The target is a bacterial HEPN domain-containing protein.

Target sequence: MYPKEDLIHYRMDRARETLEEANLMYKNGYLHGAANRLYYACFYAVLALLARHDLSSSKHSGVMGLFNREFVKPGRIPLEMGKFYSRVFDARSEGDYADLLSEAEIEETDLDMAKRFIQSIEELIQE

Starting nanobody (numbered sequentially, not by an antibody scheme): QVQLQESGGGLVQPGGSLRLSCAASGTIFSLIAMGWYRQAPGKERELVASIFGDDIIDYAESVEGRFTISRDNVKNTLYLQMNSLKPEDTAMYYCRDDFEGSWGQGTQVTVSS

Predicted structure:
């Protein structure tokens, strides 16, 4: 069992570490792994933010719903960050994952956006 | 790299049950994000159930209430308990490490009388 502050720090540490893994995989041409890690980096950060505010959900869509309702809609998180998270969430859910028939189309700008996303959340956690 | 091997598929009558297993081996990094996917003939592969940690679990609407995903972290094994099976559940079922993007080879489930 984690004390609340330890859980928040763990999740933010995992967010930053997972994003670095995504960067490394991208540089080495492992695009599907990079895309998957990009989503989970953002997801860890959102989970940390929700924990900071005593919010939780047992479903990925519930986590996104709480994030959008409690932080994006009121303007506590920039709208572009909410749109970014929704886009990477949808890519996780709807992509063609057949090894022979599909490619993840992750770009360096997506990694930059994920970095800014995590920074925005970290700033909000520290308030 | 993680290697994934599914088992437990087979032929079953409507209303029957099956339990799928996915054994993970090789270089195992975390298994924190795992899922079951299926592909019916002529259709795209779709998510059936996913688990993140022990407490974030998603199900496709078509299987919620009938299927249960679970994981044994000691055995590095992912399970899918499938109850009240219907002909529309007929598909090749795949285990996936959603974090790594690694797929198993699949196990066939056929529901017919």
């Amino acid at each position: 069992m984690y004390p609340k502050e330890d859980l928040i720090h763990y999740r933010m540490d995992r967010a930053r570490e997972t994003l670095e893994e995504a960067n490394l995989m991208y540089k080495n041409g492992y695009l599907h792994g990079a895309a998957n890690r990009l989503y989970y980096a953002c997801f860890y950060a959102v989970l940390a933010l929700l924990a900071r505010h005593d919010l939780s959900s047992s479903k990925h869509s519930g986590v996104m719903g709480l994030f959008n309702r409690e932080f994006v809609k009121p303007g506590r998180i920039p709208l572009e960050m909410g749109k970014f998270y929704s886009r990477v969430f949808d890519a996780r859910s709807e992509g063609d994952y057949a090894d022979l028939l599909s490619e993840a189309e992750i770009e360096e700008t997506d990694l930059d956006m994920a970095k800014r996303f995590i920074q925005s959340i970290e700033e909000l956690i520290q308030e | 790299q993680v290697q994934l091997q599914e088992s437990g598929g087979g032929l079953v009558q409507p209303g029957g049950s099956l339990r799928l297993s996915c054994a993970a081996s090789g270089t195992i990094f975390s298994l924190i994000a795992m899922g079951w996917y299926r592909q019916a003939p002529g259709k795209e592969r779709e998510l059936v159930a996913s688990i993140f940690g022990d407490d974030i679990i998603d199900y496709a609407e078509s299987v919620e209430g009938r299927f249960t995903i679970s994981r044994d972290n000691v055995k590095n094994t992912l399970y899918l308990q499938m109850n009240s099976l219907k002909p529309e559940d007929t598909a090749m079922y795949y285990c996936r490490d959603d974090f790594e993007g690694s797929w198993g080879q699949g196990t066939q489930v056929t529901v017919s009388s």

All structures and outcomes here were computed, so statements about binding reflect the predicted quality of the interface and have not been tested by experiment.

## Variant 1: I56V

I56V, in CDR2, was predicted to destabilize the complex severely. In the starting design, Ile56 lay against the target's Phe43 and Leu47 and the stretch from Ser58 to His60. With valine, the nanobody could not be placed reliably. Valine keeps the branching but is one carbon shorter, which suggests that this site needs the full shape of isoleucine.

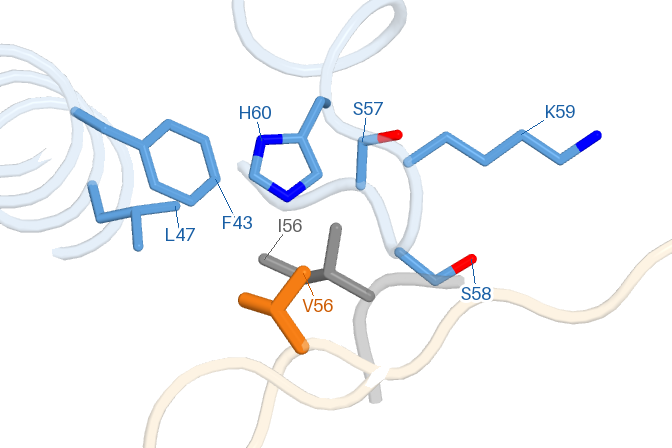
I56V near target Phe43, Leu47 and Ser57 to His60, with the old side chain in gray, the new one in orange and target residues in blue. The close-ups each come from a single predicted structure, whose polar contacts are dashed; the description keeps to bonds found in a majority of the models.

## Variant 2: D98E

Predicted binding was weaker with D98E, in CDR3. Asp98 had hydrogen bonded through its backbone to the target's Asn36, and the glutamate variant gave no dependable model. Since the charge was unchanged, the extra methylene may have disturbed the local fit that positions this backbone.

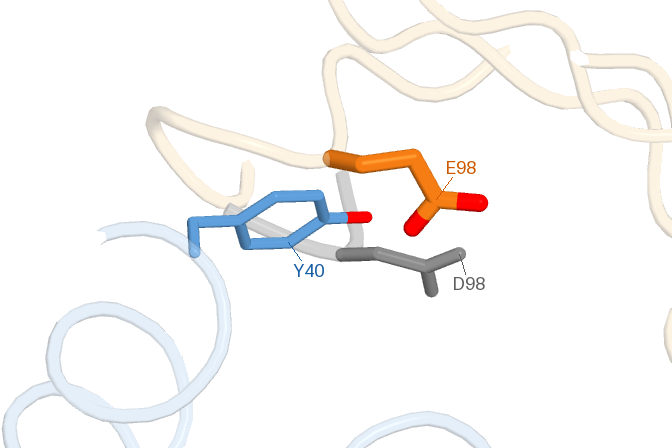
D98E beside target Tyr40.

## Variant 3: F99K

The CDR3 mutation F99K was computed to be highly unfavorable. Phe99 had rested its ring against the target's Thr18, Arg37 and Tyr40, while its backbone hydrogen bonded to Arg37. Lysine left the binding mode unresolved. It probably cannot replace that broad, flat surface, and it would bring a positive charge close to the arginine.

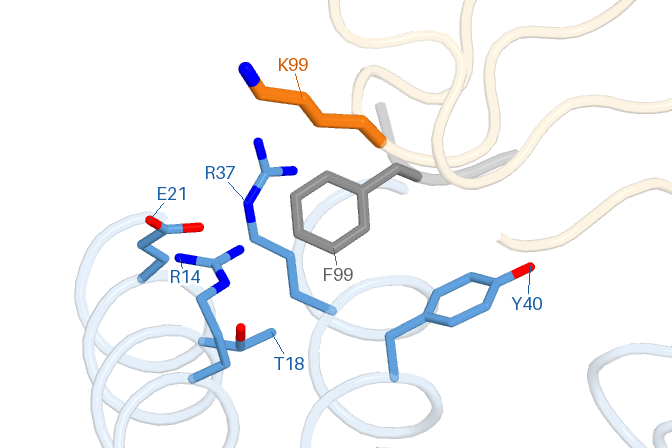
F99K, laid onto the earlier design's pose, with target Arg14, Thr18, Glu21, Arg37 and Tyr40.

## Variant 4: F99S

F99S also made predicted binding much weaker, and no clear docking emerged. Serine adds no charge, but it is far too small to cover the target's Thr18, Arg37 and Tyr40 as phenylalanine did. Taken with the lysine result, this points to loss of the ring as the shared problem.

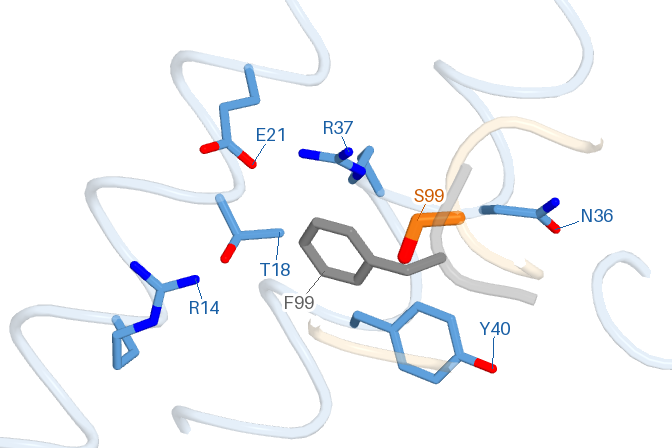
F99S among target Arg14, Thr18, Glu21, Asn36, Arg37 and Tyr40.

## Variant 5: E100K

Reversing a CDR3 charge with E100K was predicted to destabilize the complex greatly. Glu100 had formed a salt bridge with the target's Arg37, the same helical residue that Phe99 leaned on. The lysine variant had no trustworthy placement, plausibly because an attractive pair had become a repulsive one.

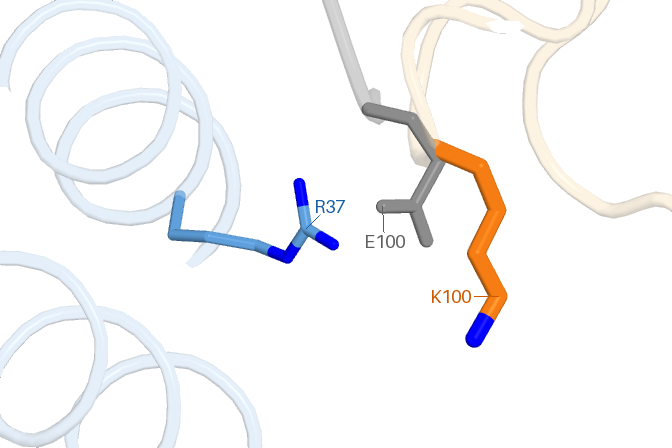
E100K next to target Arg37.

## Variant 6: E100F

With E100F, predicted binding was again far weaker, and the nanobody's position was uncertain. Phenylalanine would not repel the target's Arg37, and aromatic rings can stack on arginine, but it cannot make the salt bridge that Glu100 made. Avoiding repulsion was apparently not enough, and the carboxylate itself seemed to matter.

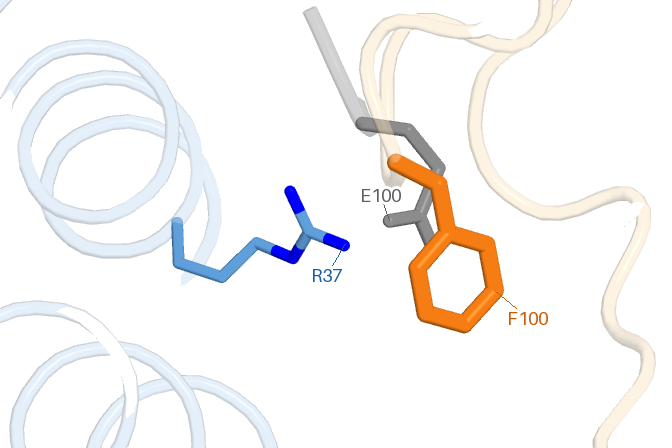
E100F alongside target Arg37.

## Variant 7: R96L

R96L, at the base of CDR3, was computed to be unfavorable. The nanobody's Arg96 had only grazed the target's Asn36 and Tyr97, yet leucine produced no convincing complex. Such light contacts do not explain the loss well. The arginine may help through its charge, as the target's Asp96 lies nearby, or by supporting the CDR3 loop.

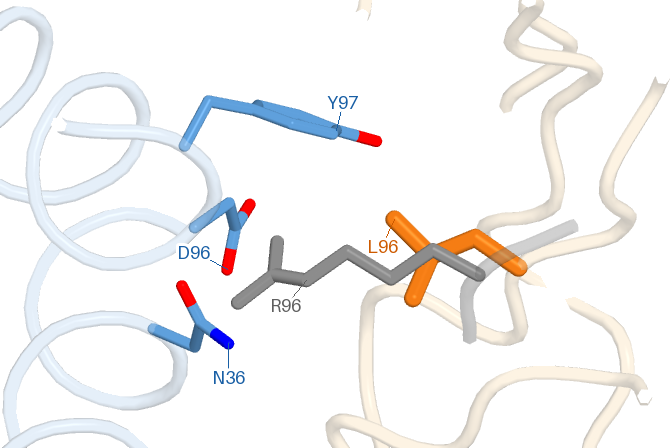
R96L near target Asn36, Asp96 and Tyr97.

## Variant 8: I56L

Predicted binding fell sharply with I56L. Leucine has the same size and much the same hydrophobicity as isoleucine, but branches one carbon farther out. The fit of Ile56 against the target's Phe43, Leu47 and Ser58 to His60 gave way to a model too uncertain to interpret. With valine also poorly tolerated, this site appeared to select for shape as well as nonpolar character.

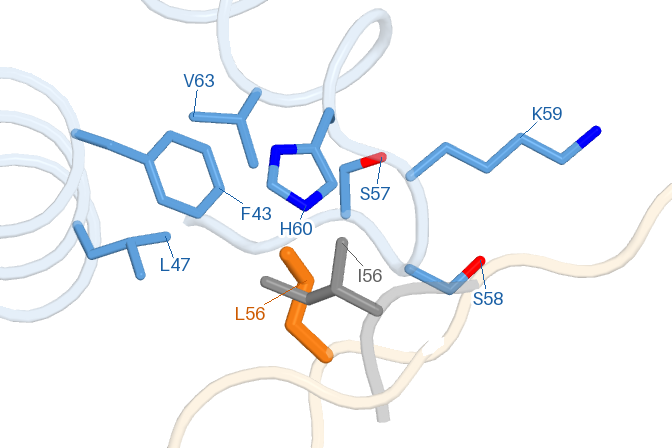
I56L with target Phe43, Leu47, Ser57 to His60, and Val63.

## Variant 9: I57F

I57F, in CDR2, was predicted to stabilize the complex. Ile57 had made a main-chain hydrogen bond to the backbone of the target's Ser58, in a loop, and Phe57 made the same bond. No new contact accounts for the gain, although the ring may help hold this part of CDR2 in a suitable conformation. The I57F variant replaced the starting design as the current lead.

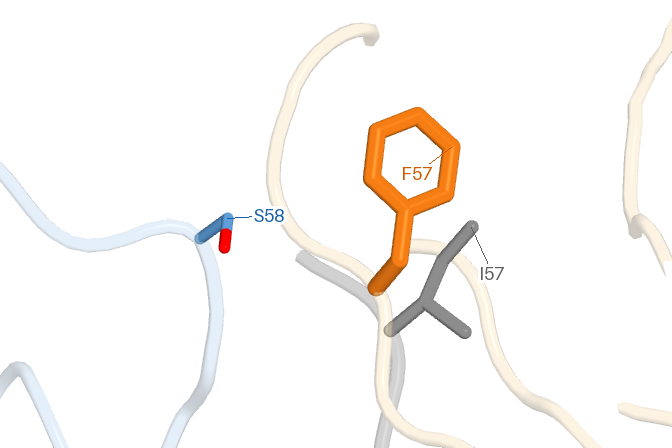
I57F beside target Ser58.

## Variant 10: D98N

D98N weakened predicted binding relative to the current lead. Asn98 kept the backbone hydrogen bond to the target's Asn36, but contacts shifted elsewhere. The nanobody's Asp58 gained a salt bridge to the target's Arg92 and stopped touching Lys59, while the nanobody's Arg96 lost a salt bridge that it made in the lead with the target's Asp96. Asparagine is nearly the same shape as aspartate, so the charge may help organize the surrounding polar residues.

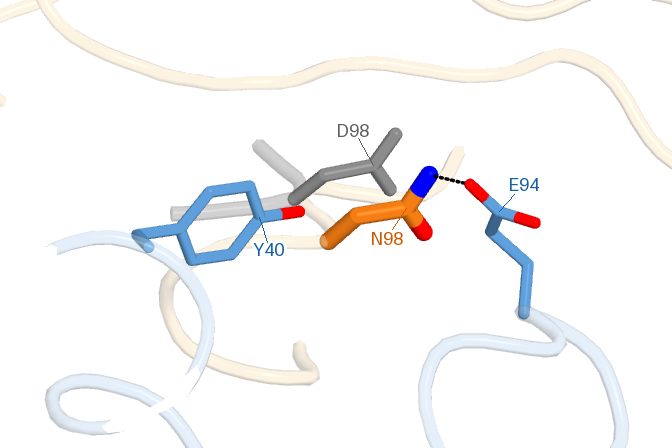
D98N with target Tyr40 and Glu94.

## Variant 11: F52M

The CDR2 mutation F52M was computed to be strongly unfavorable. Phe52 had sat against the target's Tyr40, Phe43, Tyr44 and Leu47, a largely aromatic patch along one face of a helix. Methionine yielded no reliable arrangement of the two proteins. Though hydrophobic, its flexible chain is probably a poor substitute for a rigid ring that meets four side chains at once.

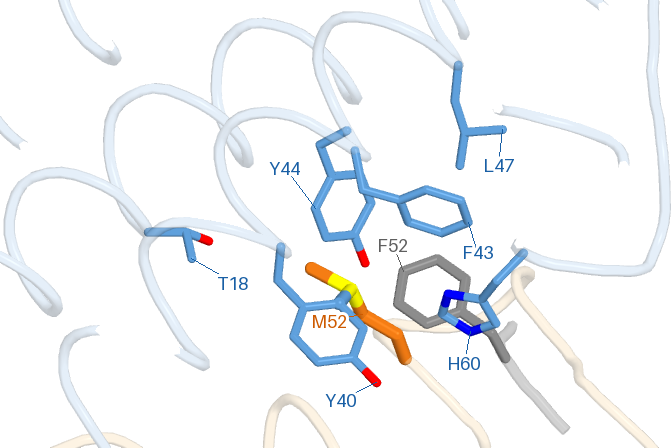
F52M among target Thr18, Tyr40, Phe43, Tyr44, Leu47 and His60.

## Variant 12: D98F

D98F was predicted to destabilize the complex heavily. The model was too doubtful to show whether the backbone bond from position 98 to the target's Asn36 survived. Phenylalanine removes the charge and adds considerable bulk. Glutamate had changed only the length and asparagine mainly the charge, each at a smaller cost, so the position seemed to prefer a side chain both short and acidic.

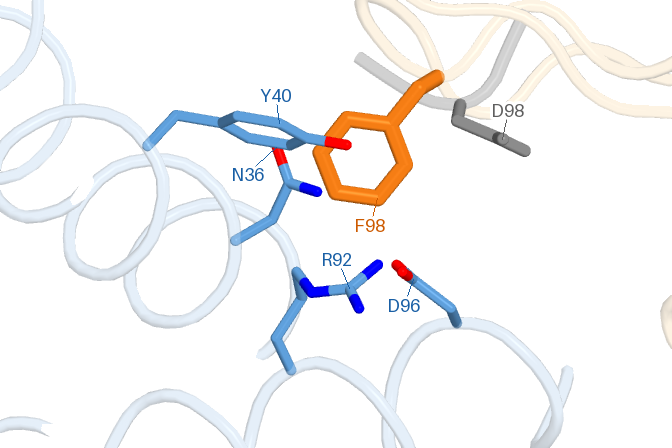
D98F, superposed on the earlier design's pose, with target Asn36, Tyr40, Arg92 and Asp96.

## Variant 13: F57Q

Predicted binding was much weaker after F57Q. Phe57 had engaged the target's Ser58 only from backbone to backbone, a bond that glutamine could in principle make, yet no settled binding mode was found. The contacts do not explain this. Because isoleucine was workable and phenylalanine better, a nonpolar side chain may be needed to support the local structure.

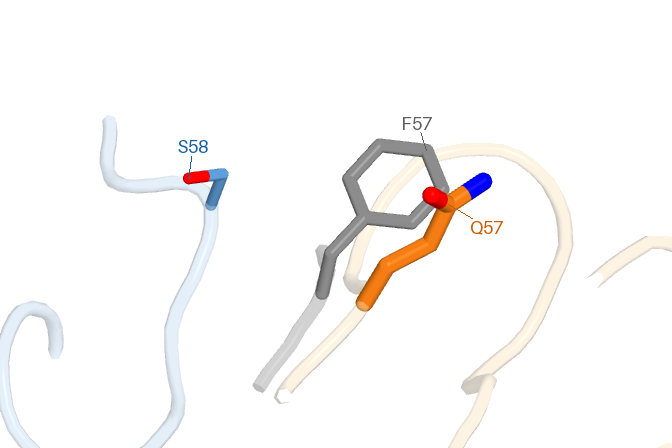
F57Q next to target Ser58.

## Variant 14: G101L

G101L, in CDR3, was computed to be favorable. Gly101 had made no persistent contact, whereas Leu101 reached the target's His32 and Asn36 in a helix. Elsewhere, the nanobody's Asp58 lost contact with the target's Lys59, and its Arg96 with the target's Asp96. Adding a side chain where there had been none probably extended the interface enough to outweigh these losses, and may also have stiffened the loop. The current lead now carried I57F and G101L.

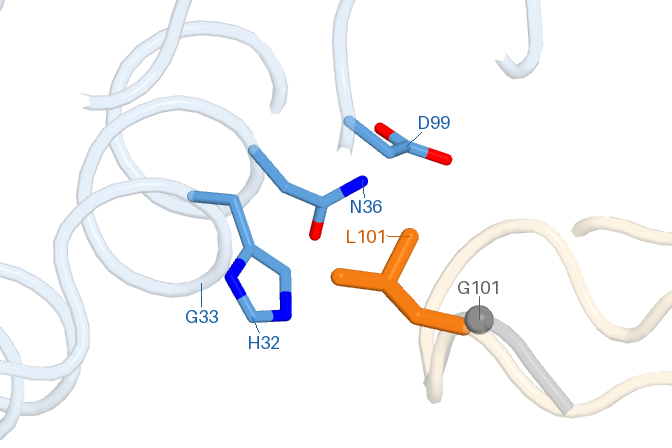
G101L near target His32, Gly33, Asn36 and Asp99.

## Variant 15: F52Y

F52Y brought a large drop in predicted binding. Tyrosine retains the ring that Phe52 laid against the target's Tyr40, Phe43, Tyr44 and Leu47, adding only a hydroxyl, but the variant could not be docked with any certainty. The patch may have no room for that group, or may bury it without a hydrogen-bonding partner.

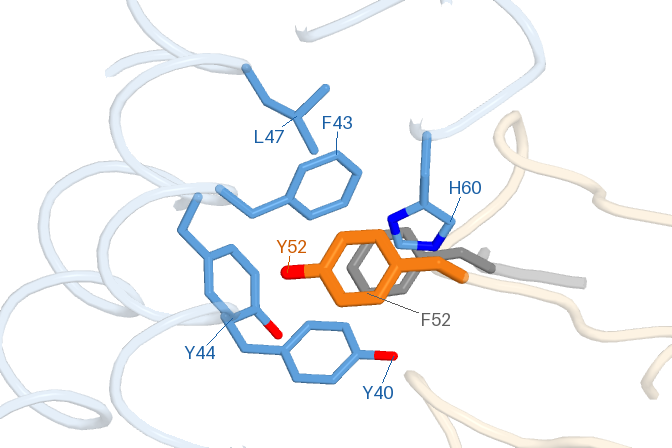
F52Y with target Tyr40, Phe43, Tyr44, Leu47 and His60.

## Variant 16: D58A

In CDR2, D58A was predicted to destabilize the complex markedly. The nanobody's Asp58 touched only the target's His60 in the current lead, and alanine left the complex poorly defined. That is a large effect for one contact. The carboxylate may matter more broadly: it had hydrogen bonded to the His60 backbone in the starting design, and the target's Lys59 and Arg92 make the neighborhood positive.

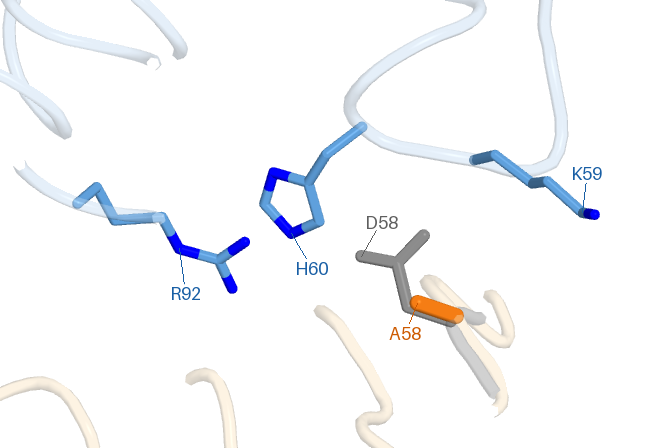
D58A, overlaid on the earlier design's pose, with target Lys59, His60 and Arg92.

## Variant 17: F52L

F52L was computed to be very unfavorable, and gave no credible placement. Leucine is nonpolar but smaller than phenylalanine and not flat, so it would probably cover less of the target's Tyr40, Phe43, Tyr44 and Leu47. Together with methionine and tyrosine, it suggested that this patch needs an aromatic ring with no polar tip.

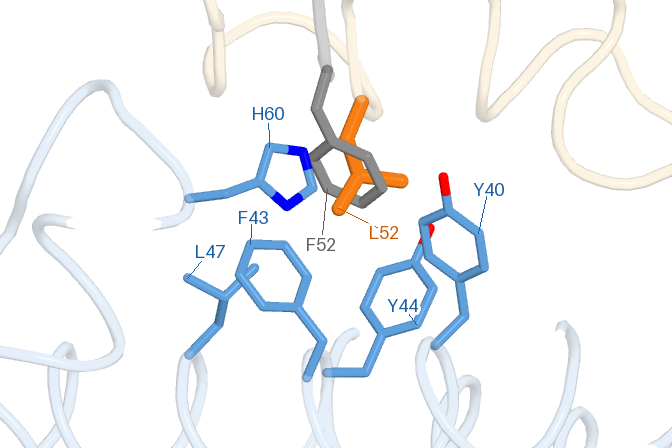
F52L against target Tyr40, Phe43, Tyr44, Leu47 and His60.

## Variant 18: L101E

Predicted binding grew stronger with L101E. Leu101 had simply rested against the target's His32 and Asn36, while Glu101 kept the contact with Asn36 and hydrogen bonded to His32. Both target residues are polar, so leucine's benefit had probably come from reaching them more than from being hydrophobic. Glutamate offers similar reach and a hydrogen-bond acceptor as well. It was carried forward with Phe57 in the current lead.

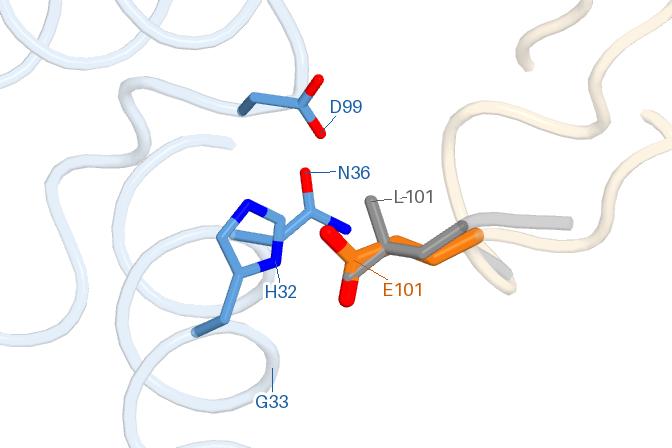
L101E beside target His32, Gly33, Asn36 and Asp99.

## Variant 19: S50T

S50T, in CDR2, left predicted binding essentially unchanged. Neither Ser50 nor Thr50 made lasting contact with the target, so the added methyl group apparently had little to gain or disturb. The current lead kept its serine.

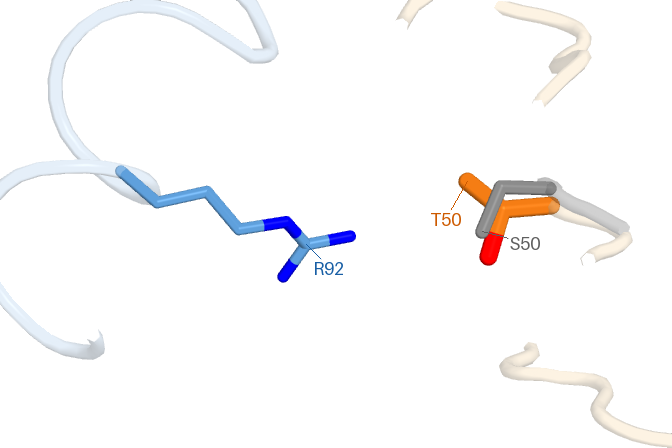
S50T near target Arg92.

## The final design and what the target favors

The best design was variant 18, which differed from the start by I57F and G101E, the latter reached by way of leucine. Its predicted binding was much stronger than that of the starting nanobody, although the modelled interface was only moderately certain.

Final sequence: QVQLQESGGGLVQPGGSLRLSCAASGTIFSLIAMGWYRQAPGKERELVASIFGDDIFDYAESVEGRFTISRDNVKNTLYLQMNSLKPEDTAMYYCRDDFEESWGQGTQVTVSS

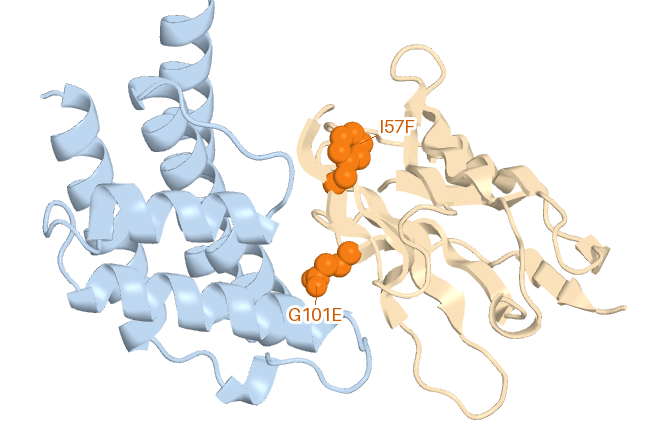
The whole final complex, with the target in pale blue, the nanobody in pale orange and the side chains that differ from the start as orange spheres.

The predictions favor a closely fitted nonpolar core. The nanobody's Phe52 covers the target's Tyr40, Phe43, Tyr44 and Leu47, Ile56 fits between that helix and Ser58 to His60, and Phe99 lies on Thr18, Arg37 and Tyr40. The nanobody's Ala33 also touches Tyr40, but was not varied. Position 57 pairs its backbone with the target's Ser58 and did best with phenylalanine, for reasons the contacts leave open.

Around this core, the predictions favor acidic side chains on the nanobody: Glu100 for the target's Arg37, Glu101 for His32 and Asn36, Asp58 beside His60, and the short Asp98, whose backbone bonds to Asn36. Framework Glu64 adds a salt bridge to the target's Lys59, though its importance was not tested. The nanobody's Arg96 was preferred to leucine despite its light contacts.

The changes to avoid, on these predictions, are even conservative substitutions at 52 and 56, loss of the ring at 99, glutamine at 57, loss of the negative charge at 58, 98 or 100, and a longer side chain at 98. The computed gains came from leaving these anchors intact and changing positions whose side chains had not been engaging the target.